# A nanobody against the helical face of PhnG

The binder covered a largely helical surface of PhnG, a phosphonate C-P lyase system protein from Eubacteriales. Two helices presented leucines and an alanine, bordered by glutamates and polar side chains. All structures and binding outcomes here were computational predictions, and none came from an experiment.

Target sequence: MERKKYSKILAAASCSQVKELAELVTASHNVKSLRPPQKTLTMIQMKDPIASTRFYLGEALCSECMVEMDGVRGFSVMMGDDFEKVTAAAVIDAAFRGNIPLAKELEVQICKLEVEQKNARAGFNGEVLKSRVNFNTMGGS

Starting nanobody sequence: DVQLQASGGGSVQAGGSLRLSCVASQNIFSRYVAGWYRQVPGSQRERVALIRKRITVYAGSVEGRFTISRDNAKNSIYLQMNNLKPEDSAVYYCRANRYGDYWGQGTQVTVSS

Backbone model:
């Protein structure tokens, strides 16, 4: 699984979900903190589709963490200030980078998270549509 | 010191079922990653199933046939093994690992053709 994909899924998951996955890894692997979780400001850039240049829209508060596991570095950056979540995500990143034996099972669990996130988004959109329809109907009554 | 006691192994015909149990001397399964591993002579132990809180993971070879569960009140984990195959024959070990690393003594499972 590509880093871009699982990083997006983990960022959208709850802290407890990410921590529980990371615990499967840390149970069998020693993890060392290289850069403890810390706040950072990340510049938001946009690419001009015509000129193919980049420009800034602003800054976003992020958290970042770097760990080392069996000589392999793991890194995570996420919007917000959830230090426990970004640390857990860095552990999971190290697990994928190091291709540990558990990596296939982690991928299955992350895919389940993605499905849950997709279903929750579909359910939310459905509730918004129902509320708008009901509001209009109730207003007509 | 934490002790794990595995039981429930035995001989069964292919297609049969067995339920393995592992009892801990202390309440550790709520705080540890618990699981079952198996080993045939001359091979390394292979991971069969893990449980942590609400997450269960399985080896691909046992997915859909085996179920790991935990009963914190009894300080126990279980492995329900259905539709057993001869290649499932092994010594099965329970493990609890996170802050320490504890193994049960193993229980033999033999599946005949």
């Amino acid at each position: 699984m590509e880093r871009k994909k699982y990083s997006k899924i983990l960022a959208a998951a709850s802290c407890s979900q990410v921590k529980e996955l990371a615990e499967l890894v840390t149970a069998s692997h020693n993890v060392k903190s290289l850069r403890p979780p810390q706040k950072t400001l990340t510049m938001i850039q946009m690419k001009d589709p015509i000129a193919s240049t980049r420009f800034y829209l602003g800054e976003a508060l992020c958290s970042e963490c770097m760990v080392e596991m069996d000589g392999v570095r793991g890194f995570s950056v996420m919007m917000g200030d959830d230090f426990e979540k970004v640390t857990a995500a860095a552990v999971i990143d190290a697990a994928f980078r190091g291709n540990i034996p558990l990596a296939k099972e982690l991928e299955v669990q992350i895919c389940k998270l993605e499905v849950e996130q997709k279903n929750a988004r579909a359910g939310f959109n459905g509730e918004v549509l129902k509320s708008r329809v009901n509001f209009n109907t109730m207003g007509g009554s | 010191d934490v002790q794990l006691q595995a039981s429930g192994g035995g001989s069964v015909q292919a297609g049969g079922s067995l339920r393995l149990s592992c009892v801990a001397s202390q309440n550790i399964f709520s705080r540890y990653v618990a699981g079952w591993y198996r080993q045939v002579p001359g091979s390394q132990r292979e991971r069969v199933a893990l449980i942590r809180k609400r997450i269960t993971v399985y080896a691909g070879s046992v997915e859909g046939r085996f179920t790991i569960s935990r009963d914190n009140a009894k300080n126990s984990i279980y492995l329900q093994m259905n539709n057993l195959k001869p290649e499932d024959s092994a010594v099965y070990y329970c493990r609890a690992n996170r802050y320490g690393d504890y193994w049960g003594q193993g229980t033999q499972v033999t599946v005949s053709s």

Residues were numbered sequentially along each chain, without an antibody numbering scheme. Initially, the binder's CDR2 spanned both helices, from target Glu20 to Gln109. CDR1 and CDR3 lay around target Glu23 and Ala27, and framework Arg47 reached target Pro101, Leu102 and Glu105. Each variant was compared with the baseline, the best design up to that point.

## CDR1 and CDR3 around target Ala27

Under Val33Met and Asn97Leu, predicted affinity moved sharply downward. In the baseline, binder Val33 rested against target Glu23, Leu24 and Ala27, while Asn97 touched Ala27 and hydrogen-bonded to its backbone. The variant could not be placed reliably. Methionine may have crowded the helix, and leucine could not supply the side-chain hydrogen bond.

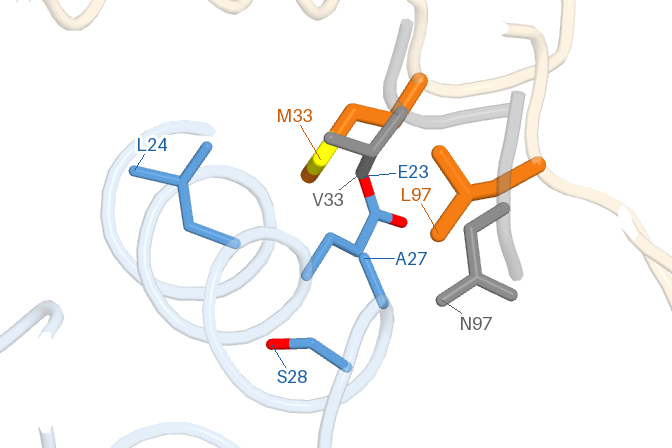
Val33Met and Asn97Leu beside target Glu23, Leu24, Ala27 and Ser28, with old side chains gray, new ones orange and target residues blue. Throughout, dashed lines are the polar contacts of just the one model drawn; a bond that most other predictions lack is treated as absent in the text.

Val33Ile with Asn97Tyr seemed to hurt modelled binding severely. Again no dependable pose emerged. Both replacements added bulk near target Ala27, suggesting limited room there, although neither was tested alone.

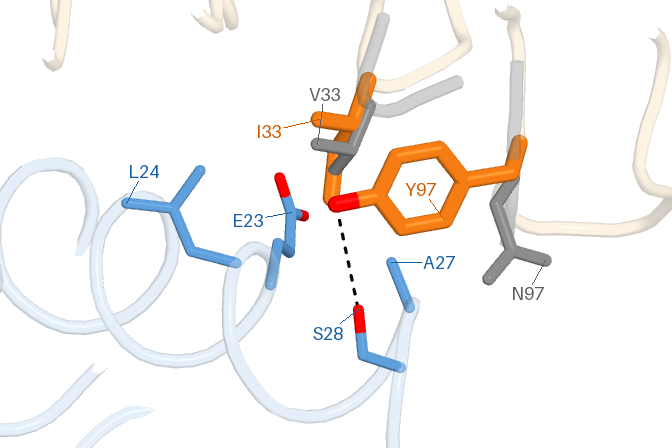
Val33Ile and Asn97Tyr beside target Glu23, Leu24, Ala27 and Ser28.

For Asn97Gly with Arg98Lys, the predicted binding outlook was positive. Gly97 gave up the hydrogen bond to target Ala27, and Lys98 lost the arginine's salt bridge to Glu23, only grazing Thr26 and Ala27. However, binder Gly100 gained a backbone-to-backbone hydrogen bond with Ala27, and Lys53 formed a salt bridge with target Glu20. The smaller residues may have let CDR3 settle differently against the helix. This variant became the baseline.

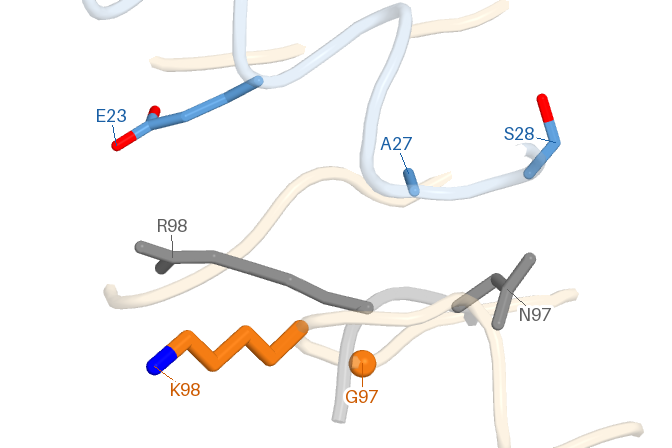
Asn97Gly and Arg98Lys near target Glu23, Ala27 and Ser28.

## CDR2 across the paired helices

The Leu50Val and Ile55Thr replacements greatly compromised predicted affinity. Binder Leu50 had packed against target Leu24, and Ile55 against Glu20, Leu21 and Gln109. The variant's position was uncertain. Shortening one side chain and making the other polar probably left the target's leucines poorly covered.

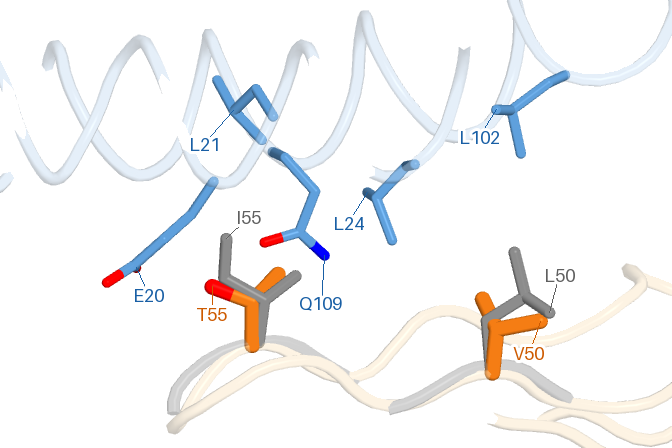
Leu50Val and Ile55Thr, overlaid on the earlier pose, with target Glu20, Leu21, Leu24, Leu102 and Gln109.

In silico, Leu50Asp with Tyr58Leu lowered affinity substantially. No credible complex was obtained. Binder Tyr58 had only brushed target Glu105, so the likelier cause was placing a charged aspartate against hydrophobic Leu24, where shedding its water would be costly.

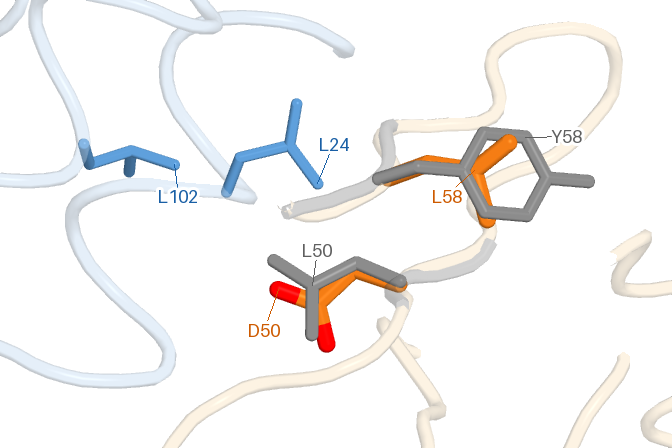
Leu50Asp and Tyr58Leu, with target Leu24 and Leu102.

Val57Arg with Arg95Glu was predicted to make the nanobody bind far worse. Binder Val57 had sat against target Glu105 and Gln109, while Arg95 in CDR3 lay at the margin of Ala27 and Ser28. The variant had no trustworthy pose. Arginine may have been too large despite the nearby glutamate, and Glu95 brought negative charge toward an acidic surface.

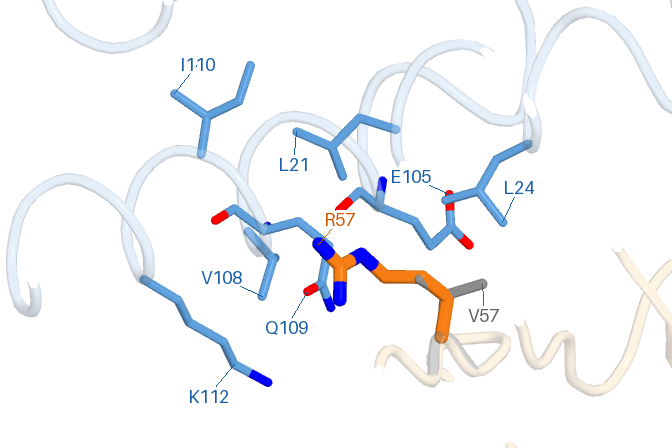
Val57Arg, overlaid on the earlier pose, among target residues including Leu24, Glu105 and Gln109.

## The loop edges near target Glu20 and Ser28

Under Lys53Gly and Gly100Asn, computed affinity moved upward. Binder Asn100 kept the backbone hydrogen bond with target Ala27, packed against that residue and added a hydrogen bond to Ser28. Its short, neutral amide appeared to suit the end of the helix. Gly53 surrendered the salt bridge to target Glu20, which suggested that this pairing was dispensable. Both replacements were carried into the new baseline.

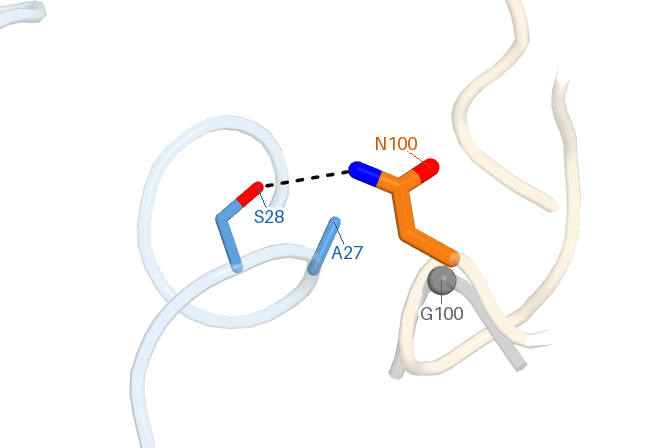
Gly100Asn beside target Ala27 and Ser28.

Gly53Leu with Tyr99Arg appeared to hurt predicted binding. Binder Leu53 made fuller contact with target Glu20. Arg99 packed against and hydrogen-bonded to target Asn30, whereas the tyrosine had skimmed Thr26 and Ala27. Meanwhile, binder Asn100 lost its bond to Ser28, a loss that may have outweighed the added contacts.

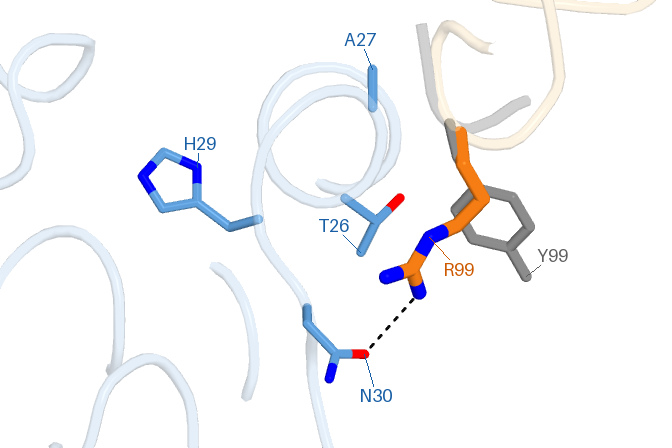
Tyr99Arg near target Thr26, Ala27, His29 and Asn30.

The computed binding outlook for Leu50Phe with Tyr99His was strongly negative. Binder Phe50 still met target Leu24, but His99 made no lasting contact. Binder Arg47 lost its packing against Leu102, and Asn100 lost both its packing against Ala27 and its bond to Ser28. The larger ring at position 50 may have propped the surfaces apart, or the histidine may have unsettled CDR3.

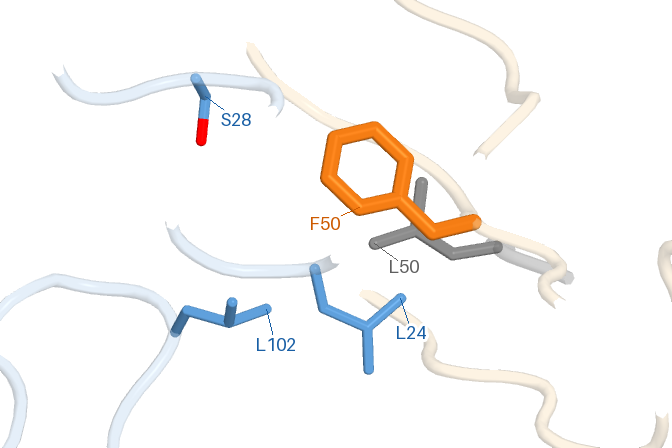
Leu50Phe among target Leu24, Ser28 and Leu102.

## The acidic patch at target Glu20 and Glu23

The Arg52Ser and Asn100Asp replacements reduced predicted affinity. Binder Arg52 had lain against target Glu20 and formed a salt bridge with Glu23. Serine instead hydrogen-bonded to Glu23 and the Glu20 backbone, and touched Leu24. Binder Val57 also reached Leu24, and Arg95 bonded to the Ala27 backbone. These gains apparently did not offset the missing salt bridge and the disengagement of Asp100 from Ala27 and Ser28.

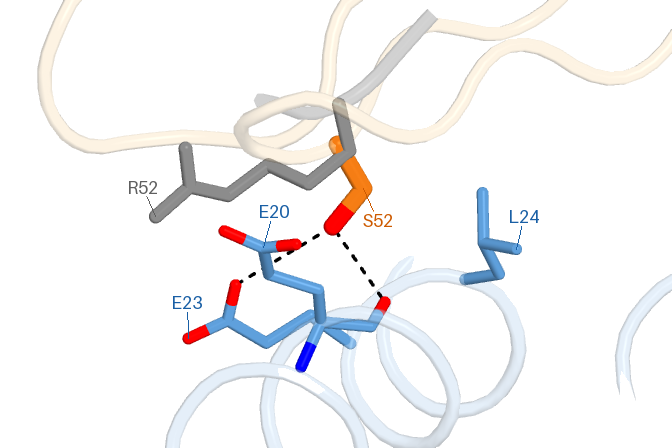
Arg52Ser beside target Glu20, Glu23 and Leu24.

In silico, Arg52Lys with Asn100Asp lowered affinity steeply. Binder Lys52 preserved the arginine's contacts, including the salt bridge, and Arg95 again bonded to the target Ala27 backbone. Asp100 again had no stable contact, implicating it in both declines. The contacts did not explain why lysine fared worse than serine alongside the same aspartate.

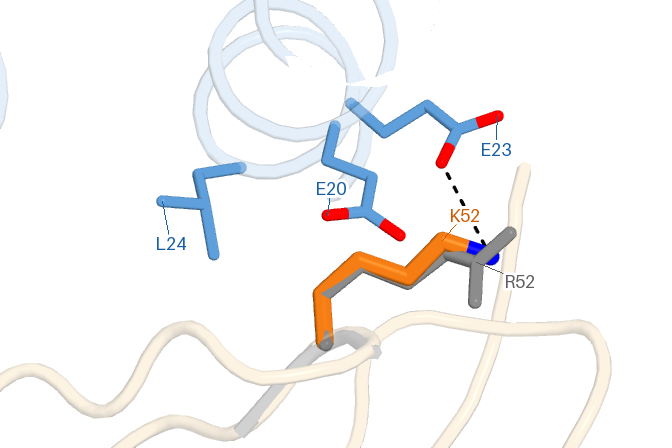
Arg52Lys beside target Glu20, Glu23 and Leu24.

With Arg52Gly and Tyr99Leu, the nanobody was expected to bind much more weakly. Its placement was unresolved. Glycine offered target Glu23 neither a charge nor a hydroxyl, and the loss of the aromatic ring at binder position 99 may also have contributed.

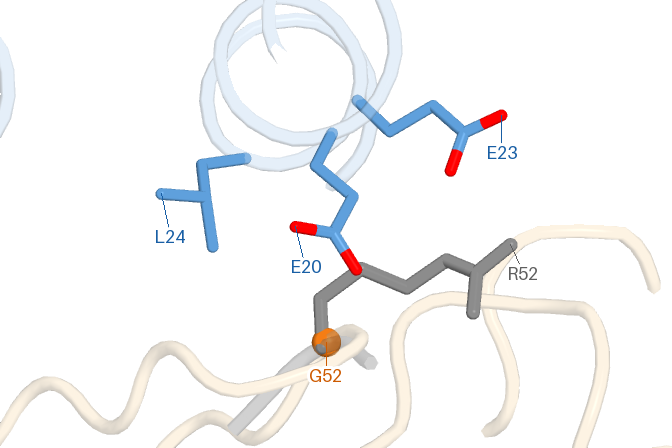
Arg52Gly beside target Glu20, Glu23 and Leu24.

Under Val33Leu and Arg52Glu, modelled affinity fell a long way. No convincing pose was found. Binder Glu52 would have faced target Glu20 and Glu23, presumably exchanging attraction for repulsion, while leucine enlarged the neighboring contact at position 33.

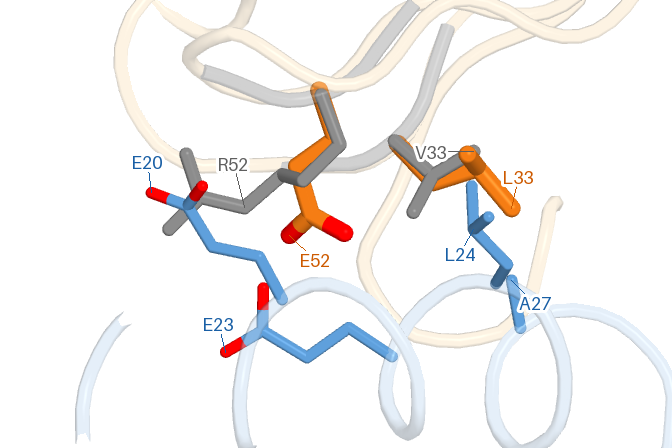
Val33Leu and Arg52Glu, overlaid on the earlier pose, with target Glu20, Glu23, Leu24 and Ala27.

## CDR3 and the flanking contacts

Val57Tyr with Asn100Ile seemed very damaging to predicted binding. The variant could not be positioned with confidence. Tyrosine may have overfilled the space beside target Glu105 and Gln109, and isoleucine had no polar group to offer Ser28.

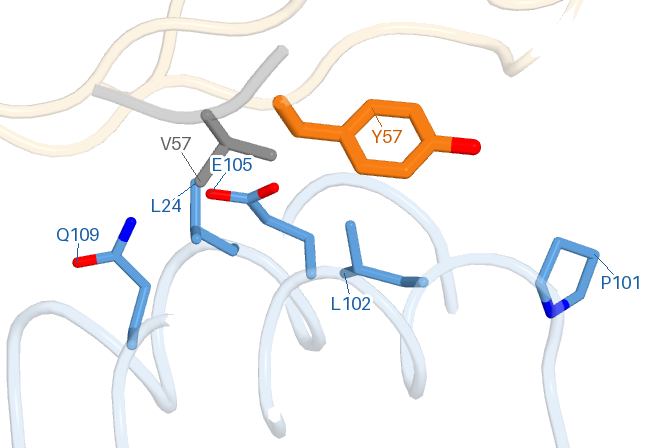
Val57Tyr near target Leu24, Leu102, Glu105 and Gln109.

For Tyr99Phe with Asn100Val, the modelled binding outlook was decidedly negative. Neither new residue stayed in contact with the target, although binder Arg95 gained a hydrogen bond to the Ala27 backbone. Because tyrosine had made only slight contact, losing the Asn100 interactions with Ala27 and Ser28 was the more plausible cause.

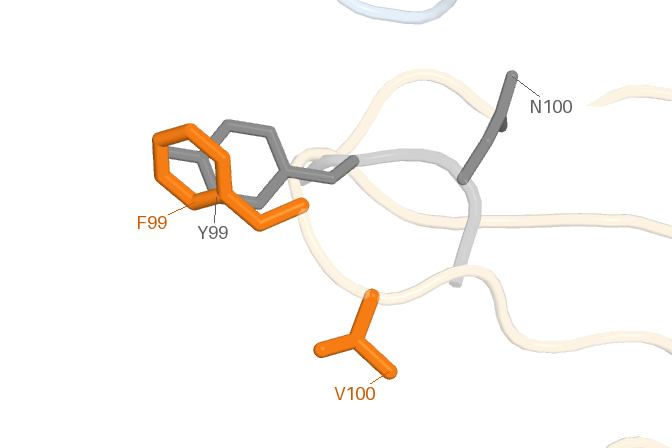
Tyr99Phe and Asn100Val, with the earlier binder overlaid on the new pose and no target residue near enough to draw.

The Val33Leu and Lys98Trp replacements heavily compromised computed affinity. No reliable binding geometry remained. As with methionine and isoleucine, leucine may have been too large for the valine site against target Glu23, Leu24 and Ala27. Tryptophan also added bulk where binder Lys98 had only skirted Thr26 and Ala27.

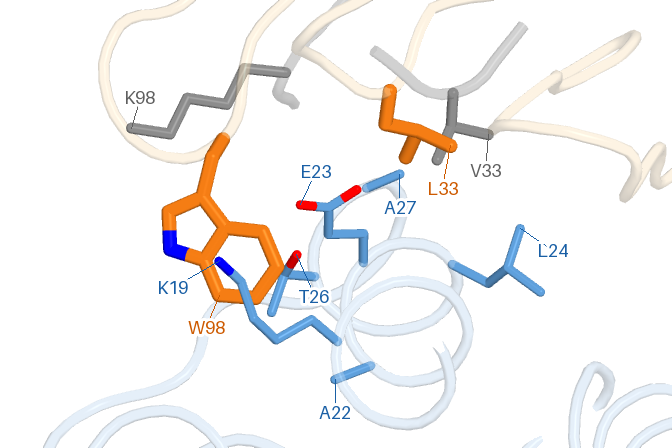
Val33Leu and Lys98Trp near target residues including Glu23, Leu24, Thr26 and Ala27.

In silico, Arg52Tyr with Tyr99Gln lowered affinity by a wide margin. The pose was again uncertain. A rigid, neutral ring could not reproduce the salt bridge to target Glu23, and the effect of glutamine at binder position 99 could not be separated from it.

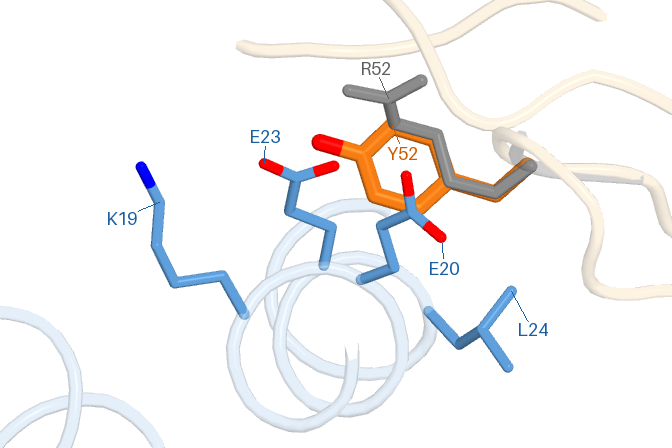
Arg52Tyr, overlaid on the earlier pose, with target Lys19, Glu20, Glu23 and Leu24.

## The interface as a whole

The best design carried Lys53Gly, Asn97Gly, Arg98Lys and Gly100Asn. It was predicted to bind far better than the starting nanobody, and its interface was modelled with confidence.

Final sequence: DVQLQASGGGSVQAGGSLRLSCVASQNIFSRYVAGWYRQVPGSQRERVALIRGRITVYAGSVEGRFTISRDNAKNSIYLQMNNLKPEDSAVYYCRAGKYNDYWGQGTQVTVSS

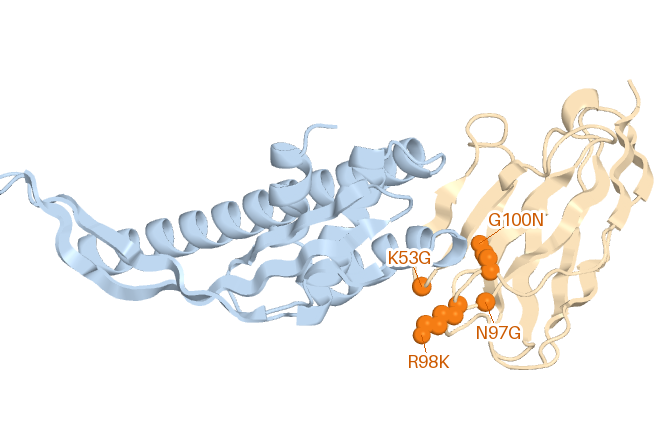
The final complex, with the target pale blue, the binder pale orange and side chains differing from the start shown as orange spheres.

Since replacements came in pairs, preferences at single positions remained inferences. The predictions favored a core of modestly sized aliphatic binder residues: Val33 and Leu50 over target Leu24, Ile55 over Leu21, and Val57 against Glu105 and Gln109. Binder Thr56 added a backbone hydrogen bond to Gln109, and Arg47 covered Leu102. At the edges, the predictions favored arginine at binder position 52, paired with target Glu23, and a neutral amide at position 100, bonded to Ala27 and Ser28. Glycine was accommodated at positions 53 and 97, and no variant that replaced Tyr99 improved on the baseline.

The predictions disfavored extra bulk at binder positions 33, 50, 57 and 97, shorter or more polar residues at 50 and 55, acidic replacements facing this glutamate-rich surface, and hydrophobic residues at 100. New peripheral contacts did not compensate when the hydrogen bond to target Ser28 was lost.